# Side-chain recognition between a minibinder and a Bifidobacterium DUF6036 protein

The target was a DUF6036 domain-containing protein from Bifidobacterium, possibly a single domain of it.

Target sequence: MNREQFYHLLRASAEIVENQRAIRGIDVNAKPARILIIGSQSILGSWDDEYLPAYTTRSVEVDVAFMPTAEDEYAFDMPGQDLADLIEGYLGEETRFRDSFKVYAQGVETGTAILPMRWEDRLVRLGVPGQQTRTEIYCLDPYDLCAAKLTRLEEKDRLYVGSLVEAGDIDVDKLRERVAMIRDSRFTIPLRAQAQDFLNAFAIGKTHC

The binder was a 71-residue miniprotein, starting from: MKTEKELKREIKKLLRQARMGYRDKKLAEIEVLELLREVISKEDYDEIKKELDEGKLDFREFARKVKRKIR

The two are predicted to dock like this:
Amino acid sequence: MNREQFYHLLRASAEIVENQRAIRGIDVNAKPARILIIGSQSILGSWDDEYLPAYTTRSVEVDVAFMPTAEDEYAFDMPGQDLADLIEGYLGEETRFRDSFKVYAQGVETGTAILPMRWEDRLVRLGVPGQQTRTEIYCLDPYDLCAAKLTRLEEKDRLYVGSLVEAGDIDVDKLRERVAMIRDSRFTIPLRAQAQDFLNAFAIGKTHC
Amino acid sequence: MKTEKELKREIKKLLRQARMGYRDKKLAEIEVLELLREVISKEDYDEIKKELDEGKLDFREFARKVKRKIR
């Protein structure tokens, strides 16, 4: 997807959650709503799509999570899931938005992805041109995003991370350190070995292209 | 005992995890079908299970059909 499609989706997502919070009586002066982009398009928070490898920007899906404030936890039953569901209901794959703008949101939760410790401290705040809402939009740090992809390592993940390493955007040694910060039990010993083999191939001059 | 709303939330969670690659897709299909039995009609369940067993649905198509039924 291009940056204008991306921004349009994010402006719409921000409006949806801000309006729902107002309906539930959250004060306009409370801490703003917070949206997190988790999947492949999260890289656009850190780097210009003009200079990114093609494999990094191919998707038309944006994986959108909601990060509740204390007021959200009070006002909603399960704010993380409920507001992500609401965004997907308006902007999802089978919606008029998808038909009109050719991009769509998938609602997810912050716990869906396997992420390195302290990923919240490395979030990248994204400024969206023309945004009229106070909703804050965050993307993953590129190393956290790539570390998450290494926990699965399907062909498309290999191409994604490999493209960024070959372009010089991702340093293999720094990525190795970030992968070591993953404590999620879903990242099992065999999967860790698989990720290490992938990284070692780059360190000795081999790629999995 | 989980409510219909809680079961639908669990189904969506499993589908999202599998879609993003953080859960095995075949395992997720089995888990979703077990929960789905309790929230949709037998006719709809039997149709989806038959299509899946016959190899007519990949994971994405399965997830789409399930989401439509639990809206």

The target's site combined acidic residues, including Glu61, Asp63, Asp85, Glu88, Glu93 and Glu94, with a strand and loop running from Gln106 to Ile114. The binder faced it with its first and fourth helices and the loop after the first. All structures and binding outcomes were computed, not measured. Every substitution was made in the binder, and each variant was built from and compared with the current lead, initially the starting design.

1. With p.Lys12Asp + p.Tyr22Gly in place, predicted engagement of the target was far worse. Binder Lys12 had formed a salt bridge with target Asp85, and Tyr22 had rested against target Thr112, Ala113 and Ile114. Charge reversal and loss of the ring could each have hurt, but the variant could not be reliably placed.

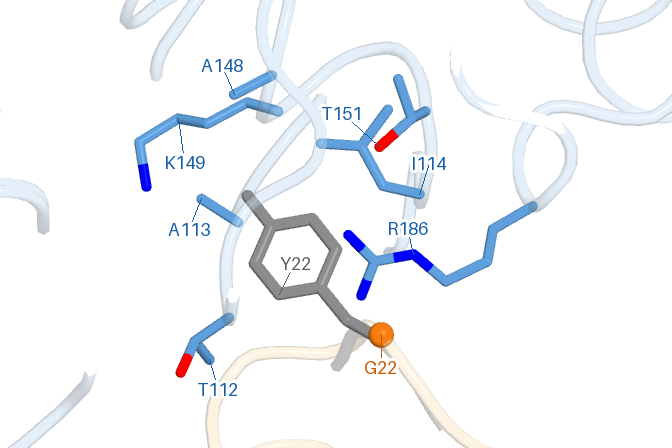
The p.Tyr22Gly substitution, overlaid on the earlier pose near target Thr112, Ala113 and Ile114, with the old side chain gray, the new residue orange and target residues blue. Each close-up shows one of several predicted models, with close polar atoms joined by dashes; the description keeps to bonds found in a majority of the models.

2. Incorporating p.Arg9Lys + p.Lys12Arg reduced predicted affinity. Binder Arg9 had paired with target Asp77 and Asp82, and Lys12 with Asp85. Both charges were conserved, so reach or hydrogen-bond geometry may have mattered, although the new binding mode was uncertain.

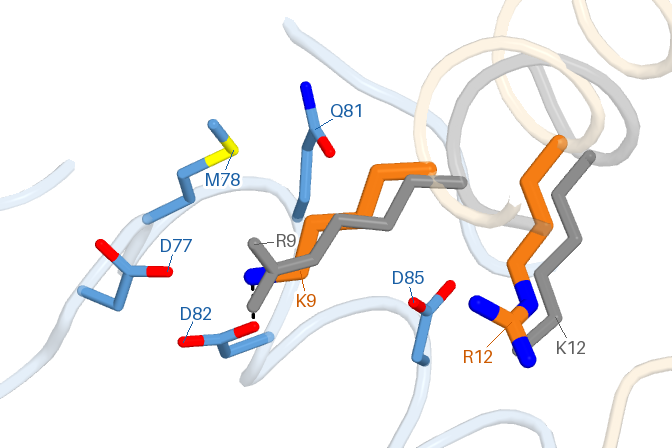
The p.Arg9Lys + p.Lys12Arg substitutions with target Asp77, Asp82 and Asp85.

3. Computed affinity following p.Gln17Met was lower. Binder Gln17, in the first helix, had lain against target Thr112. No dependable pose emerged, but a nonpolar thioether may have suited this spot less than an amide.

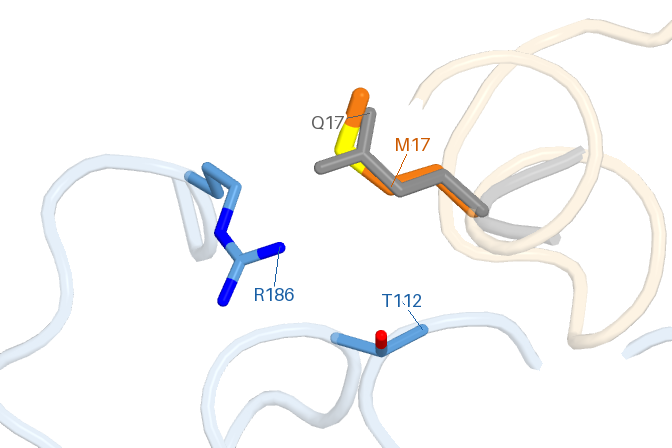
The p.Gln17Met substitution beside target Thr112 and Arg186.

4. For p.Tyr22Trp, the prediction was a sharp deterioration in binding. The binder's loop tyrosine had fitted against target Thr112, Ala113 and Ile114. The larger indole perhaps crowded that surface, though no trustworthy complex was obtained to show it.

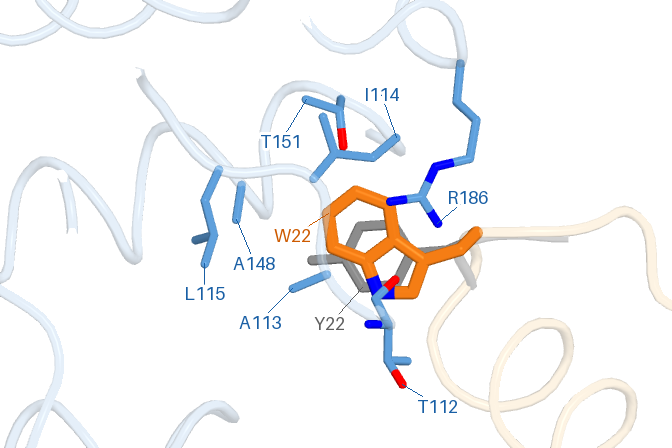
The p.Tyr22Trp substitution overlaid on the earlier pose, near target Thr112, Ala113 and Ile114.

5. The pair p.Arg9Leu + p.Lys67Ala greatly weakened the modelled interaction. It removed the charges linking binder Arg9 to target Asp77 and Asp82, and fourth-helix Lys67 to target Glu88. Their individual costs could not be separated, and the variant's position was unresolved.

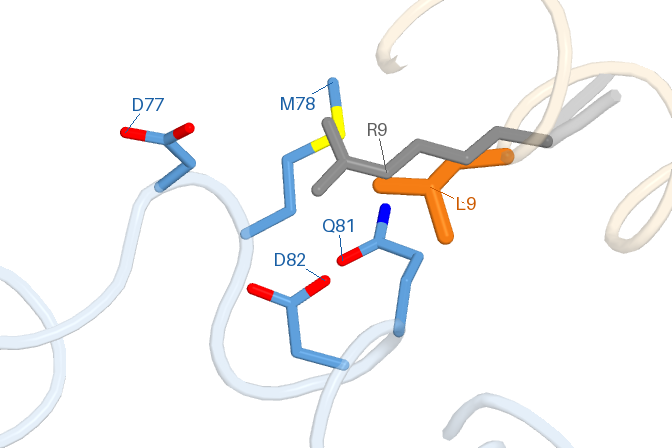
The p.Arg9Leu substitution with target Asp77, Met78, Gln81 and Asp82.

6. With p.Met20Lys in place, the target was predicted to be better engaged. Binder Met20, in the first helix, had touched target Ile38, Asp63, Val108 and Thr112. Lysine retained the last three, added salt bridges to target Glu61 and Asp63, and hydrogen-bonded to Gln106 and, through the backbone, Arg152. It apparently suited this mixed surface by offering a hydrocarbon stem with a charged tip. Although binder Arg19 lost its own bridge to Glu61, the variant became the current lead.

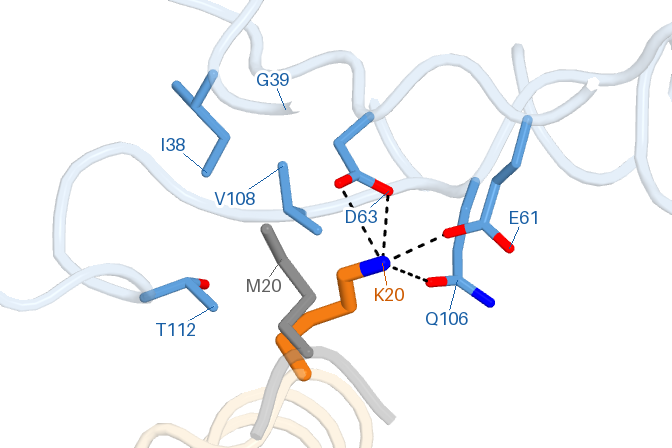
The p.Met20Lys substitution among target Glu61, Asp63, Gln106, Val108 and Thr112.

7. Incorporating p.Arg19Glu + p.Tyr22Phe + p.Arg60Leu sharply reduced predicted affinity. Binder Phe22 preserved the tyrosine's contacts, but Glu19 and Leu60 lost the arginines' salt bridges to target Glu88 and Glu93, respectively. Binder Arg64 also lost its bridge to target Glu94. Placing an acid near Glu88 may have compounded these losses.

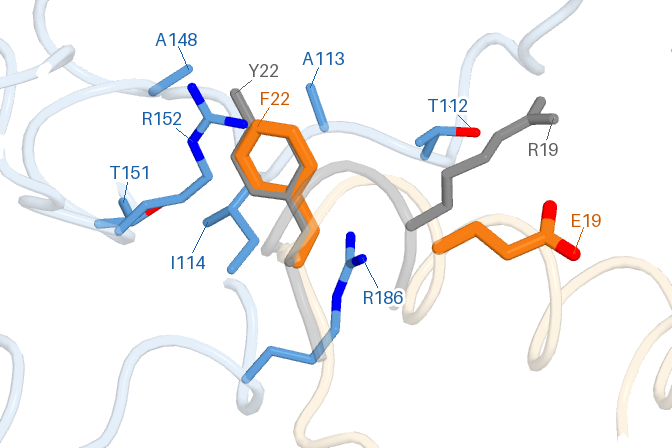
The p.Tyr22Phe and p.Arg19Glu substitutions, with target Thr112, Ile114 and Arg152.

8. Modelled affinity following p.Arg9Lys + p.Lys13Phe + p.Arg16Trp was much lower. Binder Arg9 had lain against target Met78 and Gln81, Lys13 had only grazed the target, and Arg16 had bridged target Asp85 and Glu109. The variant found no convincing placement, possibly because two bulky rings crowded the first helix's binding face.

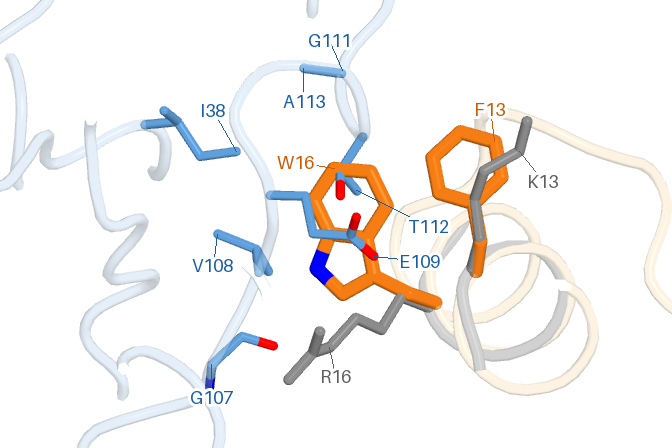
The p.Arg16Trp and p.Lys13Phe substitutions overlaid on the earlier pose, near target Gly107, Val108 and Glu109.

9. For p.Gln17Arg, predicted binding deteriorated. Binder Gln17 had made only glancing contacts. Arginine hydrogen-bonded to the backbone of target Gly111 and leaned on Thr112, but brought its charge close to target Arg186. That repulsion, and the loss of binder Lys20's hydrogen bond to target Gln106, plausibly outweighed new salt bridges elsewhere.

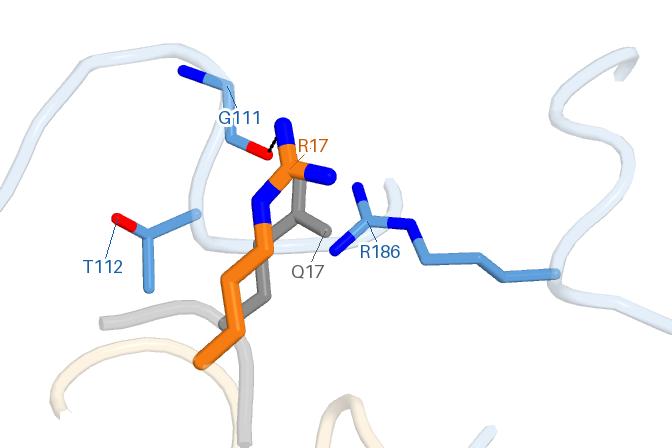
The p.Gln17Arg substitution with target Gly111, Thr112 and Arg186.

10. The pair p.Arg9Tyr + p.Gln17Glu strengthened the computed interaction. Binder Tyr9 kept the arginine's contacts with target Met78 and Gln81 and added a hydrogen bond to Glu109. Binder Glu17 settled against target Thr112 and formed a salt bridge with Arg186, complementing the charge that Arg17 had matched. Either substitution could have supplied the gain, and both entered the current lead.

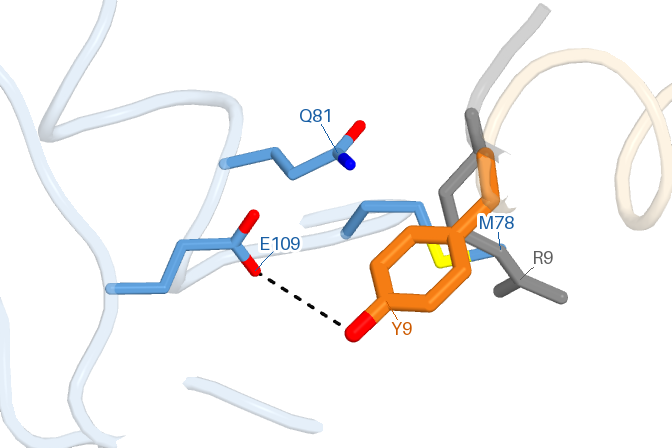
The p.Arg9Tyr substitution with target Met78, Gln81 and Glu109.

11. With p.Lys13Glu in place, predicted engagement was far poorer, and no reliable pose remained. Binder Lys13 had merely brushed target Gln81 and Glu109, so lost contacts explained little. Repulsion between the new carboxylate and Glu109 was a plausible cause.

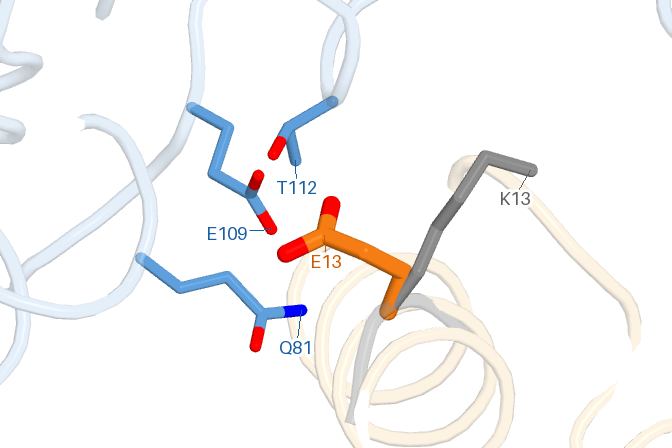
The p.Lys13Glu substitution overlaid on the earlier pose, near target Gln81 and Glu109.

12. Incorporating p.Arg60Lys left predicted affinity about the same. Binder Arg60, in the fourth helix, had bridged target Glu93 and Glu94, whereas lysine made no persistent contact. Those bridges seemed dispensable, at least while the positive charge remained. The current lead kept arginine.

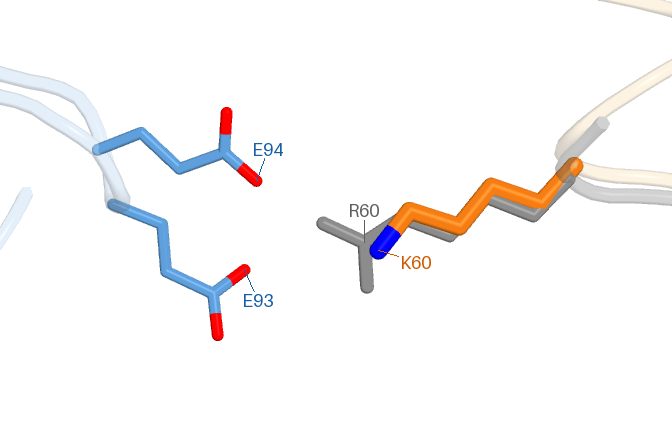
The p.Arg60Lys substitution near target Glu93 and Glu94.

13. Computed affinity following p.Lys20Trp + p.Arg60Gln + p.Arg64Asn was much lower. Binder Trp20 lay against target Ile38, Asp63, Thr112 and Ala113 but gave up lysine's salt bridges to Glu61 and Asp63. Binder Gln60 lost the bridges to target Glu93 and Glu94, while Asn64 gained a hydrogen bond to Glu93. Losing Lys20 was a likely contributor, given its earlier benefit, but was not isolated here.

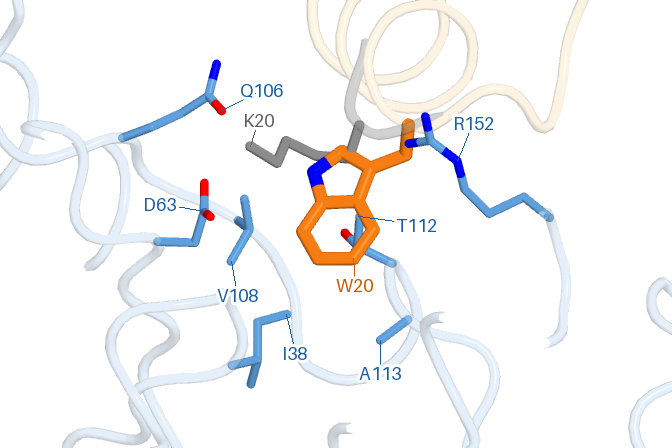
The p.Lys20Trp substitution among target Ile38, Asp63, Thr112 and Ala113.

14. For p.Lys13Ala + p.Arg16Asn + p.Glu17Gln, predicted binding improved. Binder Ala13, like the lysine, scarcely reached the target. Binder Asn16 gave up salt bridges to target Asp85 and Glu109 but nestled against Val108 and Glu109, hydrogen-bonding to the latter. The restored Gln17 touched target Thr112 and Arg186 without a salt bridge. The contacts did not readily explain the gain, though smaller side chains may have fitted more comfortably. All three were carried into the current lead.

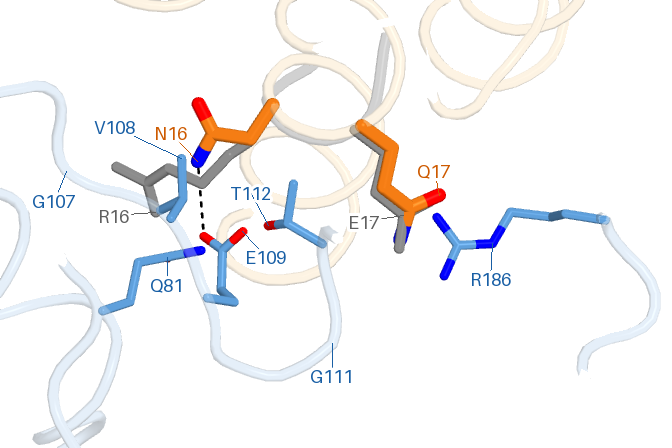
The p.Arg16Asn and p.Glu17Gln substitutions with target Val108, Glu109, Thr112 and Arg186.

15. The combination p.Lys8Glu + p.Asn16Ser + p.Arg60Lys greatly weakened the modelled interaction. Neither residue at binder position 8 held a lasting contact, and Lys60 bridged only target Glu94. Binder Ser16 traded asparagine's contacts with target Val108 and Glu109 for a hydrogen bond to Thr112. Since p.Arg60Lys alone had been neutral, suspicion fell on the serine or on the added negative charge near an acidic target.

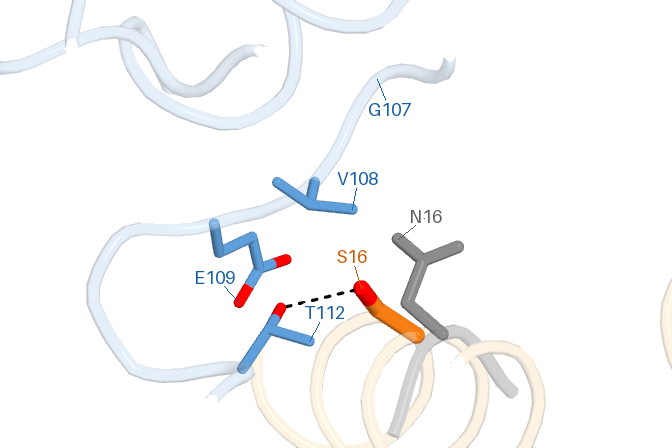
The p.Asn16Ser substitution with target Val108, Glu109 and Thr112.

16. With p.Lys12Gln + p.Gly21Phe in place, predicted engagement was far worse. Binder Lys12 had touched target Gln81 and bridged Asp85, while loop residue Gly21 had just skimmed target Arg152. The lost charge or a ring in place of flexible glycine could have been responsible, but the complex was too uncertain to tell.

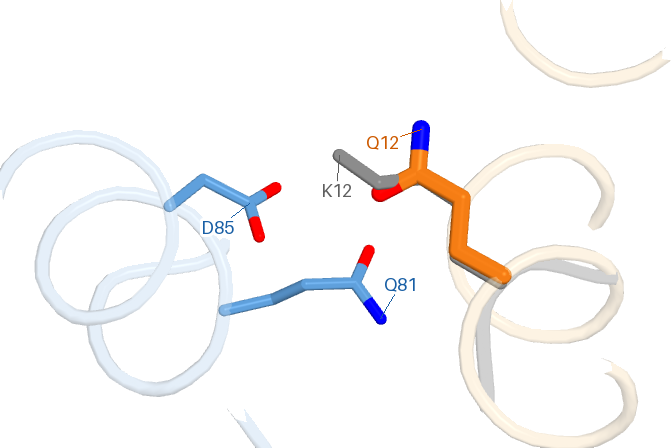
The p.Lys12Gln substitution overlaid on the earlier pose, near target Gln81 and Asp85.

17. Incorporating p.Arg19Ala did not appreciably alter predicted affinity. Binder Arg19 had bridged target Glu88, touched Gln106 and hydrogen-bonded to the Gly107 backbone, and alanine kept none of this. New contacts from binder Lys5, Glu6 and Tyr9 to target Met78 or Asp82 may have compensated. The substitution was not retained.

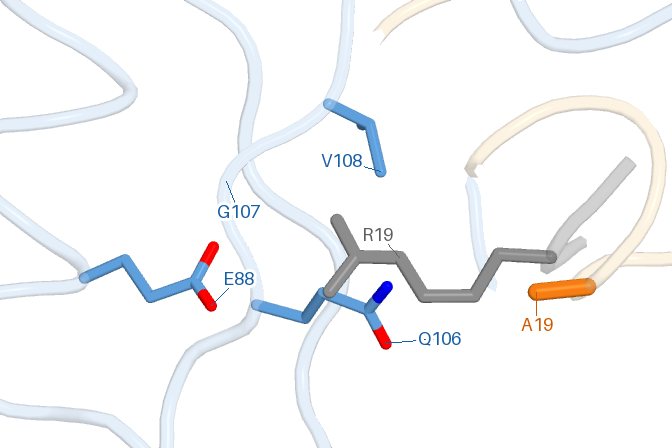
The p.Arg19Ala substitution near target Glu88, Gln106 and Gly107.

The best design overall was variant 14, which differed from the start by p.Arg9Tyr + p.Lys13Ala + p.Arg16Asn + p.Met20Lys. It had a confidently modelled interface and was predicted to bind far better than the starting design.

Final sequence: MKTEKELKYEIKALLNQARKGYRDKKLAEIEVLELLREVISKEDYDEIKKELDEGKLDFREFARKVKRKIR

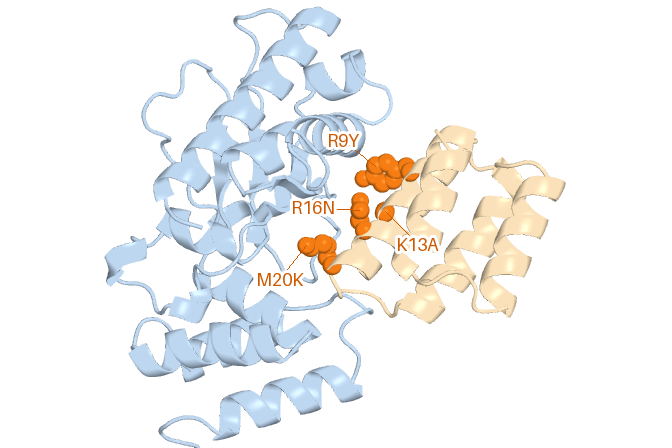
The final complex, with the target pale blue, the binder pale orange and the side chains that differ from the start as orange spheres.

The predictions favored an interface carried by the binder's first helix and following loop. The clearest preference was for lysine at binder position 20, reaching past target Val108 and Thr112 to Glu61 and Asp63. Tyr22 covered target Thr112 to Ile114, and Lys12 paired with target Asp85, although its replacements all failed in combination with other substitutions. With similarly shared evidence, the predictions favored tyrosine at binder position 9 against target Met78 and Gln81, alanine at 13, and asparagine at 16 against target Val108 and Glu109. Position 17 accommodated glutamine or glutamate beside target Arg186.

The substitutions to avoid, by prediction, were glutamate at binder position 13, arginine or methionine at 17, and tryptophan at 22. The salt bridges of binder Arg19 and Arg60 could each be lost at little computed cost, so the placement of charge and bulk appeared to matter more than the sheer number of ion pairs.